Tuning a nanobody against a Hymenobacter toxin

The starting design is a nanobody modelled against a toxin from Hymenobacter, meeting it with all three CDR loops and part of its framework. Every structure and outcome here reflects a computer model's view of the interface, and none comes from an experiment.

Target sequence: MPSAVPPLREVAEYLREFKDKLQFFGFIIVDRDKNSSKTLLKLGINGDNVRSCLRELEPTDYFQGPTPNEQAGNPPVWVFGRELRGHEIYIKVHLGRPSRSVICISFHLAEHSITYPLKRKPHSLPPTDDSA

Starting nanobody: ELQLVESGGGLVQAGGSLTVSCAASGRIDNITIMAWSRQAPGKERELVAGITSDGTPFYADTVKGRFTISRDNAKNTLYLQMNSLKPEDTAMYYCAAIKFFFWSRGGIKVYWGQGTQVTVSG

Predicted complex (target, then binder):
Amino acid sequence: MPSAVPPLREVAEYLREFKDKLQFFGFIIVDRDKNSSKTLLKLGINGDNVRSCLRELEPTDYFQGPTPNEQAGNPPVWVFGRELRGHEIYIKVHLGRPSRSVICISFHLAEHSITYPLKRKPHSLPPTDDSA
Amino acid sequence: ELQLVESGGGLVQAGGSLTVSCAASGRIDNITIMAWSRQAPGKERELVAGITSDGTPFYADTVKGRFTISRDNAKNTLYLQMNSLKPEDTAMYYCAAIKFFFWSRGGIKVYWGQGTQVTVSG
Repeated sequence: MPSAVPPLREVAEYLREFKDKLQFFGFIIVDRDKNSSKTLLKLGINGDNVRSCLRELEPTDYFQGPTPNEQAGNPPVWVFGRELRGHEIYIKVHLGRPSRSVICISFHLAEHSITYPLKRKPHSLPPTDDSA
Repeated sequence: ELQLVESGGGLVQAGGSLTVSCAASGRIDNITIMAWSRQAPGKERELVAGITSDGTPFYADTVKGRFTISRDNAKNTLYLQMNSLKPEDTAMYYCAAIKFFFWSRGGIKVYWGQGTQVTVSG
């Protein structure tokens, strides 16, 4: 069941909605295996650092998704990667319920390299949007 | 607010043993993990060992088999027994605790103590 990489504009629209909810309702970390907690302890960071990292997500940080949530009734899952304090962080999120916190399912050190399908090759092409 | 105070650091010979302690006081509700991290000069802080609220310990690979973490819930005190110490174990050892705040924006907070120095000579 392949899913195409969404256009950058679609990721940007998702992140706008995500960041609006983050600002008004905050976030909750679902930390069942404690990998997010272990990452916070290793990096010496708090929930405020996590919030700042989530607020700064860009479409070029996109890795995977949207993917159907394993829990019925929950929104699709999106995965991003971002460097924090010299470490690549695997970030898995969804929007949560209407008028409620966004949900951070994972915020931990990446165990494998993250790919960034929406990143441009450095210094090889000028930015272009073919808008007519 | 939750306060963490470490003690028990000192100078010890390589191959020796030492126990460091961390007393938790104040608002101790909703602690989900307590842990020890360490930082040597010029190096990143690293997680050494932790223990979950259900008593399950976990360790960094560099200390497995040599270090034992435990917690006395009646005294709200975290311990790290360090055996077979090596010069590379020399560091400031910090106690940490993680609290979840399901009602709070941000959801999770890490508290740190001021640290206790462990120096392993030889």

Numbering runs sequentially along each chain, without an antibody scheme. The nanobody's Ala35, Leu47, Ile98 and Trp112 surround Leu41 on a target helix, while its Ile33, Thr52 and Phe58 meet the target's Lys34 and Lys38. CDR3 also reaches across to a strand carrying the target's Ile29. This is the first working design, and each mutant is made from, and compared with, the working design of the moment.

1. What happens on changing Lys109 to Ser? This CDR3 lysine only grazes the target's Asn46. Predicted binding is essentially unchanged, and the working design keeps Lys109. Serine makes no lasting contact, so the lysine probably contributes little.

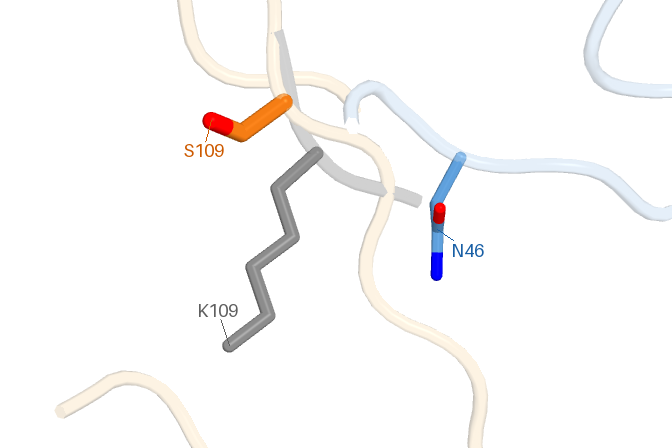
Lys109 to Ser beside target Asn46, with the old side chain in gray, the new one in orange and the target in blue. Throughout, dashed lines are the polar contacts of just the one model drawn; the text goes by what most predictions agree on, which may be fewer bonds.

2. How does Ala35 to Met fare? The small CDR1 alanine rests against the target's Leu41. Computed binding goes down, so alanine stays. The mutant cannot be placed reliably on the target, perhaps because methionine needs more room than this spot offers.

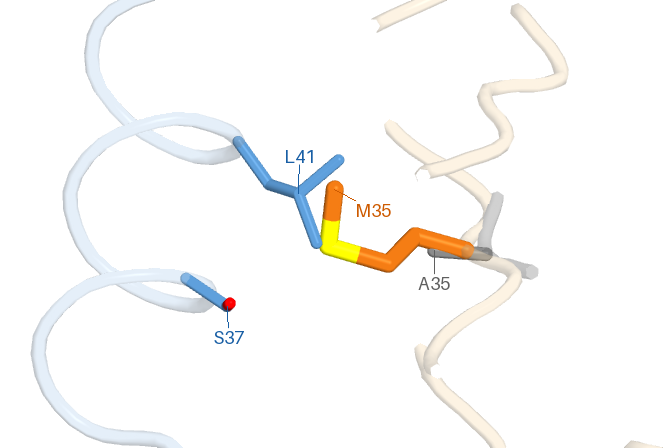
Ala35 to Met, laid onto the earlier design's pose, with target Ser37 and Leu41.

3. What does Ile98 to Ser do? This CDR3 isoleucine lies against the target's Ser37 and Leu41. The mutation is predicted to be damaging and is dropped. No dependable binding arrangement emerges, and a small polar side chain likely covers the target's leucine poorly.

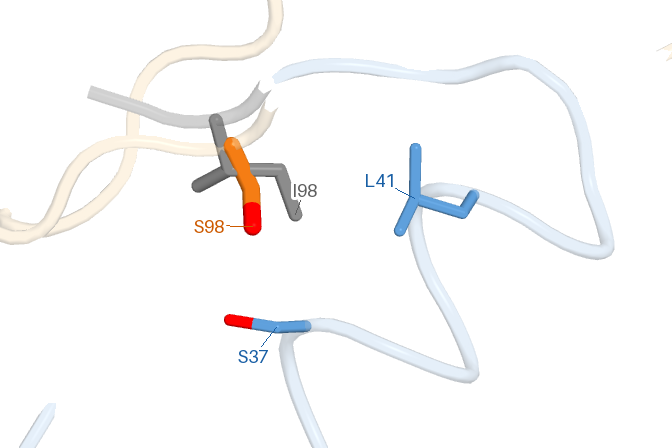
Ile98 to Ser, with target Ser37 and Leu41.

4. What about Ile98 to Lys, at the same contact with target Ser37 and Leu41? Predicted binding is reduced, and isoleucine remains. The mutant's placement is uncertain. Lysine has length, but burying its charge beside a leucine is probably costly.

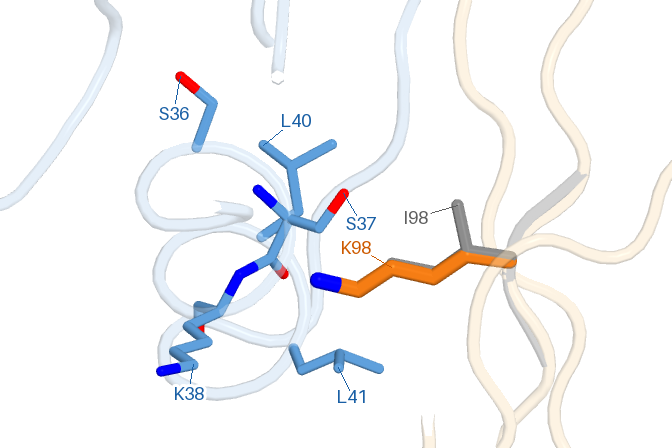
Ile98 to Lys, laid onto the earlier design's pose, with target residues including Ser37, Leu40 and Leu41.

5. And Ile98 to Met, again facing target Ser37 and Leu41? Computed binding goes up, and Met98 enters the working design. Methionine keeps both contacts and adds the target's Leu40, although the nanobody's Val110 loses touch with target Asn46. A flexible, uncharged chain plausibly follows this helix surface well.

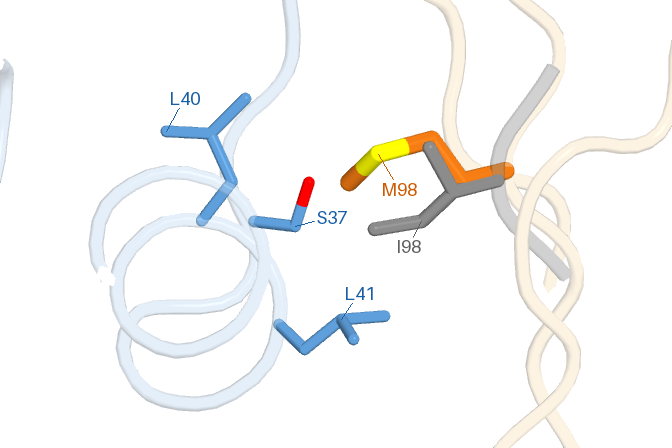
Ile98 to Met, with target Ser37, Leu40 and Leu41.

6. What follows from Phe58 to Glu? The CDR2 ring leans on the target's Lys38. Predicted binding is sharply reduced, so Phe58 is kept. Despite the chance of a charge pair, no convincing complex forms. The ring may matter because it covers the lysine's hydrocarbon stem.

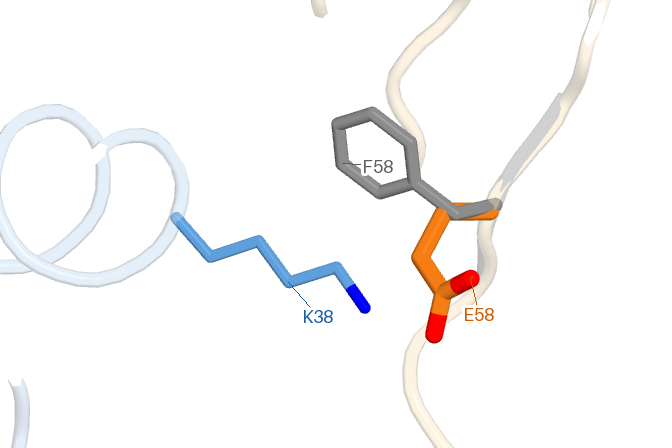
Phe58 to Glu, laid onto the earlier design's pose, with target Lys38.

7. How does the interface respond to Gly107 to Tyr? This CDR3 glycine just brushes the target's Phe27. The mutation is predicted to be deleterious and is set aside. Tyrosine reaches target Gly47 and Asp48, and the nanobody's Trp112 gains contact with target Gly44, so the contacts do not explain the loss.

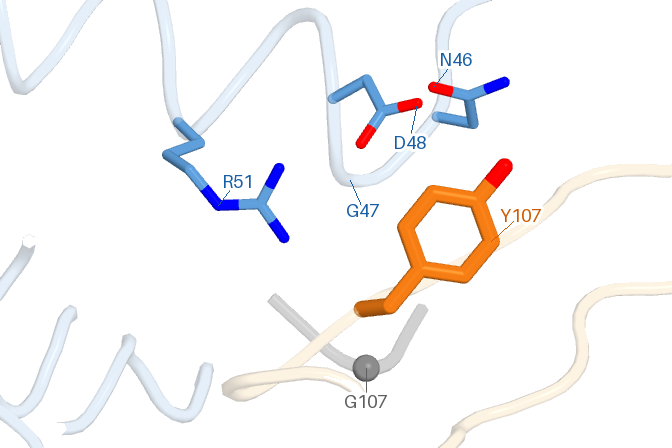
Gly107 to Tyr, with target Asn46, Gly47, Asp48 and Arg51.

8. What of Gly107 to Met, at that same light contact with target Phe27? Computed binding goes down steeply, and glycine stays. The model finds no trustworthy fit. With both replacements losing, the loop may need glycine's small size or backbone freedom.

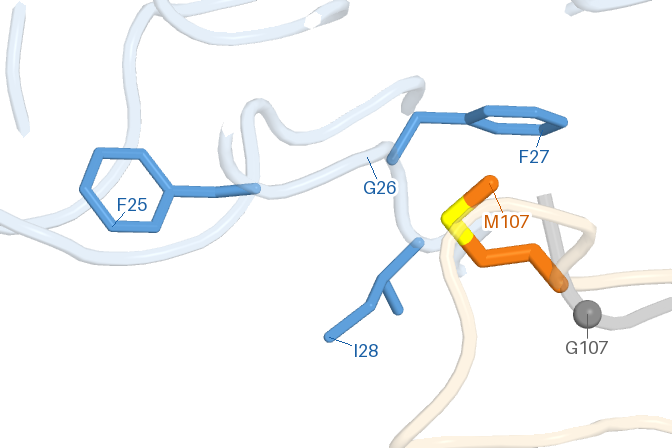
Gly107 to Met, with target Phe25, Gly26, Phe27 and Ile28.

9. What does Gly106 to Asn do next door? This glycine skims the target's Phe27 and Gly47. Predicted binding is greatly improved, and Asn106 joins the working design. Asparagine settles against target Phe27, Gly47 and Asp48, hydrogen bonding to the aspartate. Elsewhere, the nanobody's Gly107 gains a backbone hydrogen bond with target Phe27, its Glu44 forms a salt bridge with target Lys42, and its Val110 regains target Asn46. The short amide probably anchors the loop alongside the target strand.

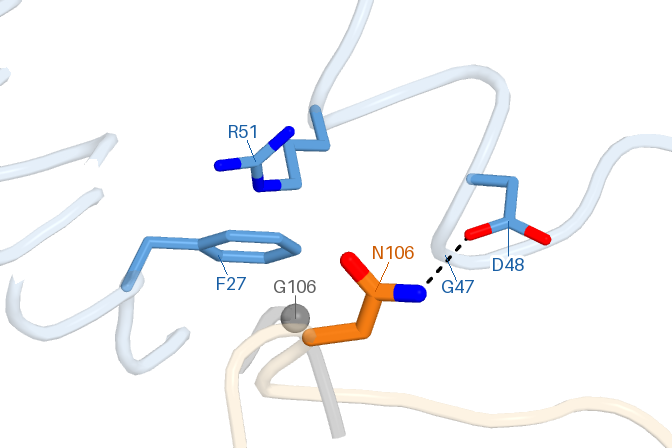
Gly106 to Asn, with target Phe27, Gly47, Asp48 and Arg51.

10. What if Arg105 to Asp and Asn106 to Ile come together? Arg105 touches the target's like-charged Arg51, and Asn106 contacts target Phe27, Gly47 and Asp48. The pair is predicted to be highly damaging, and neither is kept. No reliable complex results. Isoleucine cannot make asparagine's side-chain hydrogen bond, but either mutation could be responsible.

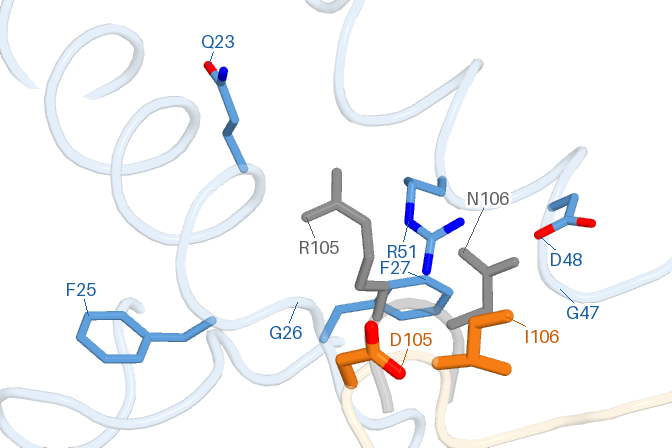
Arg105 to Asp and Asn106 to Ile, with target residues including Phe27, Asp48 and Arg51.

11. How do Ile33 to Val and Phe102 to Thr fare as a pair? Ile33 in CDR1 meets the target's Lys34, and Phe102 in CDR3 meets its Ile28. Computed binding falls a long way, leaving the working design as it is. The mutant has no well-defined position on the target. Both mutations remove nonpolar surface, a plausible cause, though their effects cannot be separated.

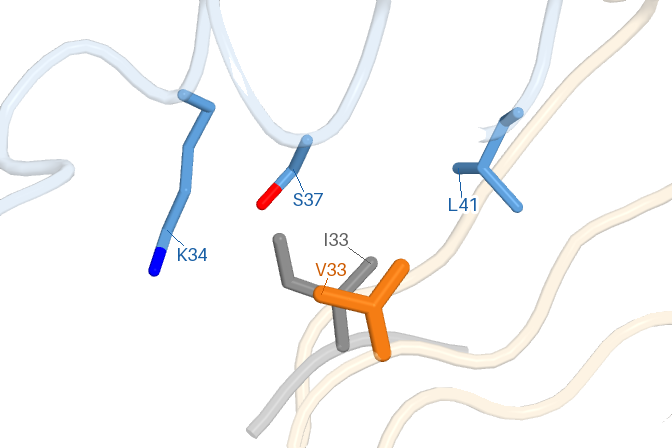
Ile33 to Val, with target Lys34, Ser37 and Leu41.

12. What comes of Ile108 to Phe? This CDR3 isoleucine sits among target Phe27, Ile29 and Leu40, and shares a backbone hydrogen bond with target Gly47. Predicted binding is greatly reduced, so Ile108 remains. The model cannot seat the mutant with confidence, suggesting that a rigid ring is too bulky for this hydrophobic patch.

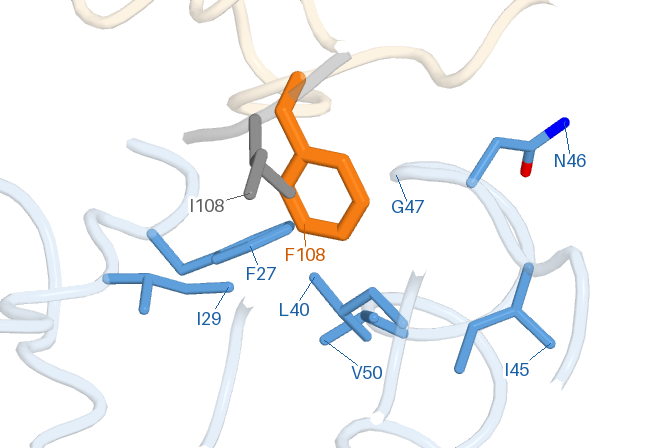
Ile108 to Phe, with target residues including Phe27, Ile29, Leu40 and Gly47.

13. What is the effect of Arg105 to Pro? The arginine lies against the target's Arg51, positive beside positive. The mutation is predicted to be strongly deleterious and is discarded. Proline makes only glancing contact with target Phe25, Gly26 and Phe27. The nanobody's Phe100 loses target Asp31, and its Gly107 loses the backbone bond to target Phe27. Proline likely distorts the loop, outweighing any relief from repulsion.

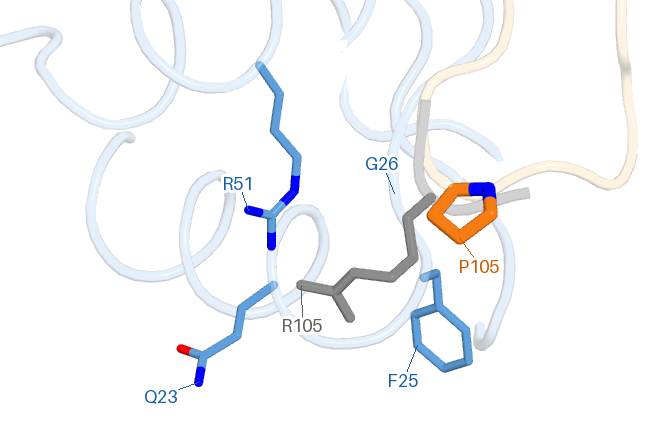
Arg105 to Pro, with target Gln23, Phe25, Gly26 and Arg51.

14. Where does Phe101 to Leu lead? This CDR3 ring scarcely reaches the target's Ile28. Computed binding drops sharply, and Phe101 stays. Leucine holds no consistent contact, the nanobody's Phe100 parts from target Ile29, and its Gly107 again loses the bond to target Phe27. The ring may support the loop's shape.

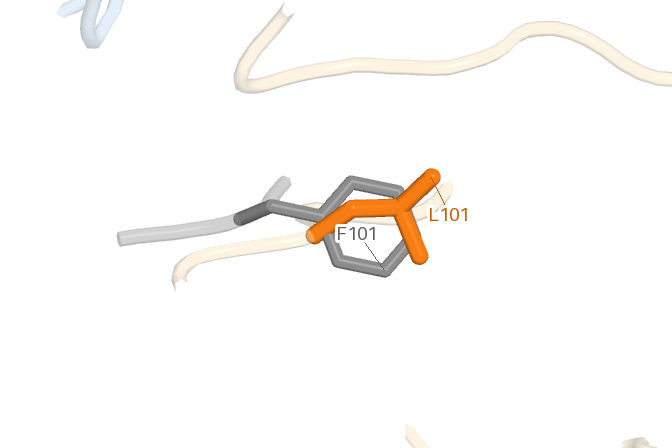
Phe101 to Leu, with no target residue close enough to draw.

15. How about Asp29 to Ser? This CDR1 aspartate has no persistent contact with the target. The mutation is predicted to be neutral and is not carried forward. Serine also stays clear of the target, which probably explains the result. A salt bridge appears between the nanobody's Arg105 and target Asp48, without evident benefit.

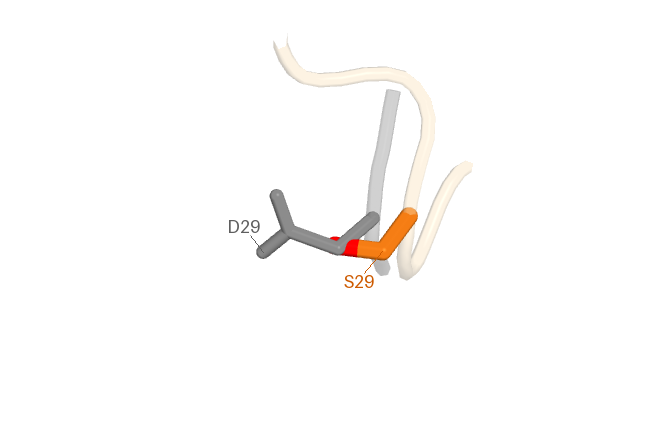
Asp29 to Ser, with no target residue near enough to show.

16. What happens with Thr52 to Asp plus Met98 to Ile? Thr52 in CDR2 touches the target's Lys34, and Met98 spans target Ser37, Leu40 and Leu41. Predicted binding is improved, and both mutations are adopted. Asp52 keeps the contact with target Lys34 and adds a salt bridge to it. The restored Ile98 gives up target Leu40, and the nanobody's Asn106 sits less snugly on target Asp48 while keeping its hydrogen bond. The new charge pair is a plausible reason for the gain, but neither mutation is tested alone in this background.

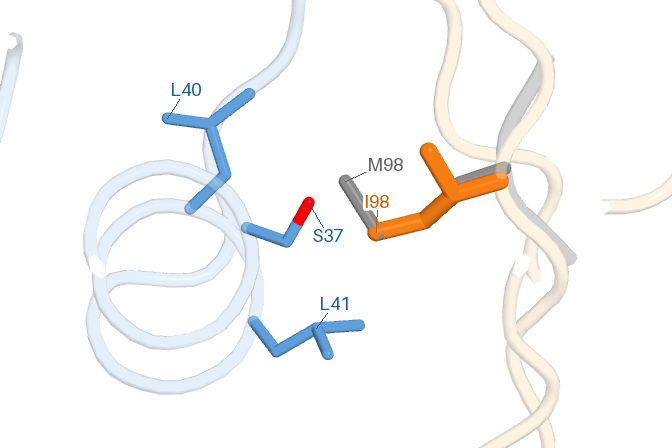
Met98 to Ile, with target Ser37, Leu40 and Leu41.

The best design overall differs from the start by Thr52 to Asp and Gly106 to Asn. Its interface is modelled with confidence, and its predicted binding is greatly improved over the start.

Final nanobody: ELQLVESGGGLVQAGGSLTVSCAASGRIDNITIMAWSRQAPGKERELVAGIDSDGTPFYADTVKGRFTISRDNAKNTLYLQMNSLKPEDTAMYYCAAIKFFFWSRNGIKVYWGQGTQVTVSG

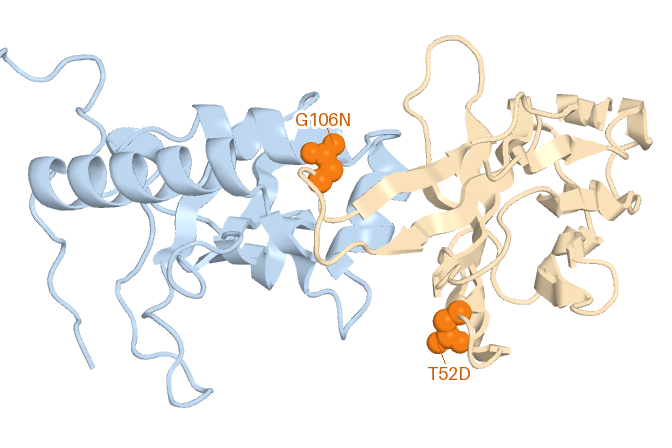
The whole final complex, with the target in pale blue, the nanobody in pale orange and the side chains that differ from the start as orange spheres.

What does this target want from a binder? Around the target's Leu41, the predictions favor closely fitted nonpolar side chains: a small alanine at nanobody position 35, and isoleucine or methionine at 98 rather than serine or lysine. The target's lysines appear to need different partners. Its Lys34 pairs with an aspartate at nanobody position 52 in the best design, whereas its Lys38 is better served by phenylalanine than glutamate at 58.

In CDR3, the predictions favor Asn106 hydrogen bonding to target Asp48, Gly107 pairing its backbone with target Phe27, and Ile108 filling the neighboring hydrophobic patch. They argue against extra bulk at nanobody positions 107 and 108, proline at 105 and leucine in place of Phe101. The paired replacements of its Arg105 and Asn106, and of its Ile33 and Phe102, are disfavored too. Even residues that hardly touch the target deserve care, since they may hold this loop in shape.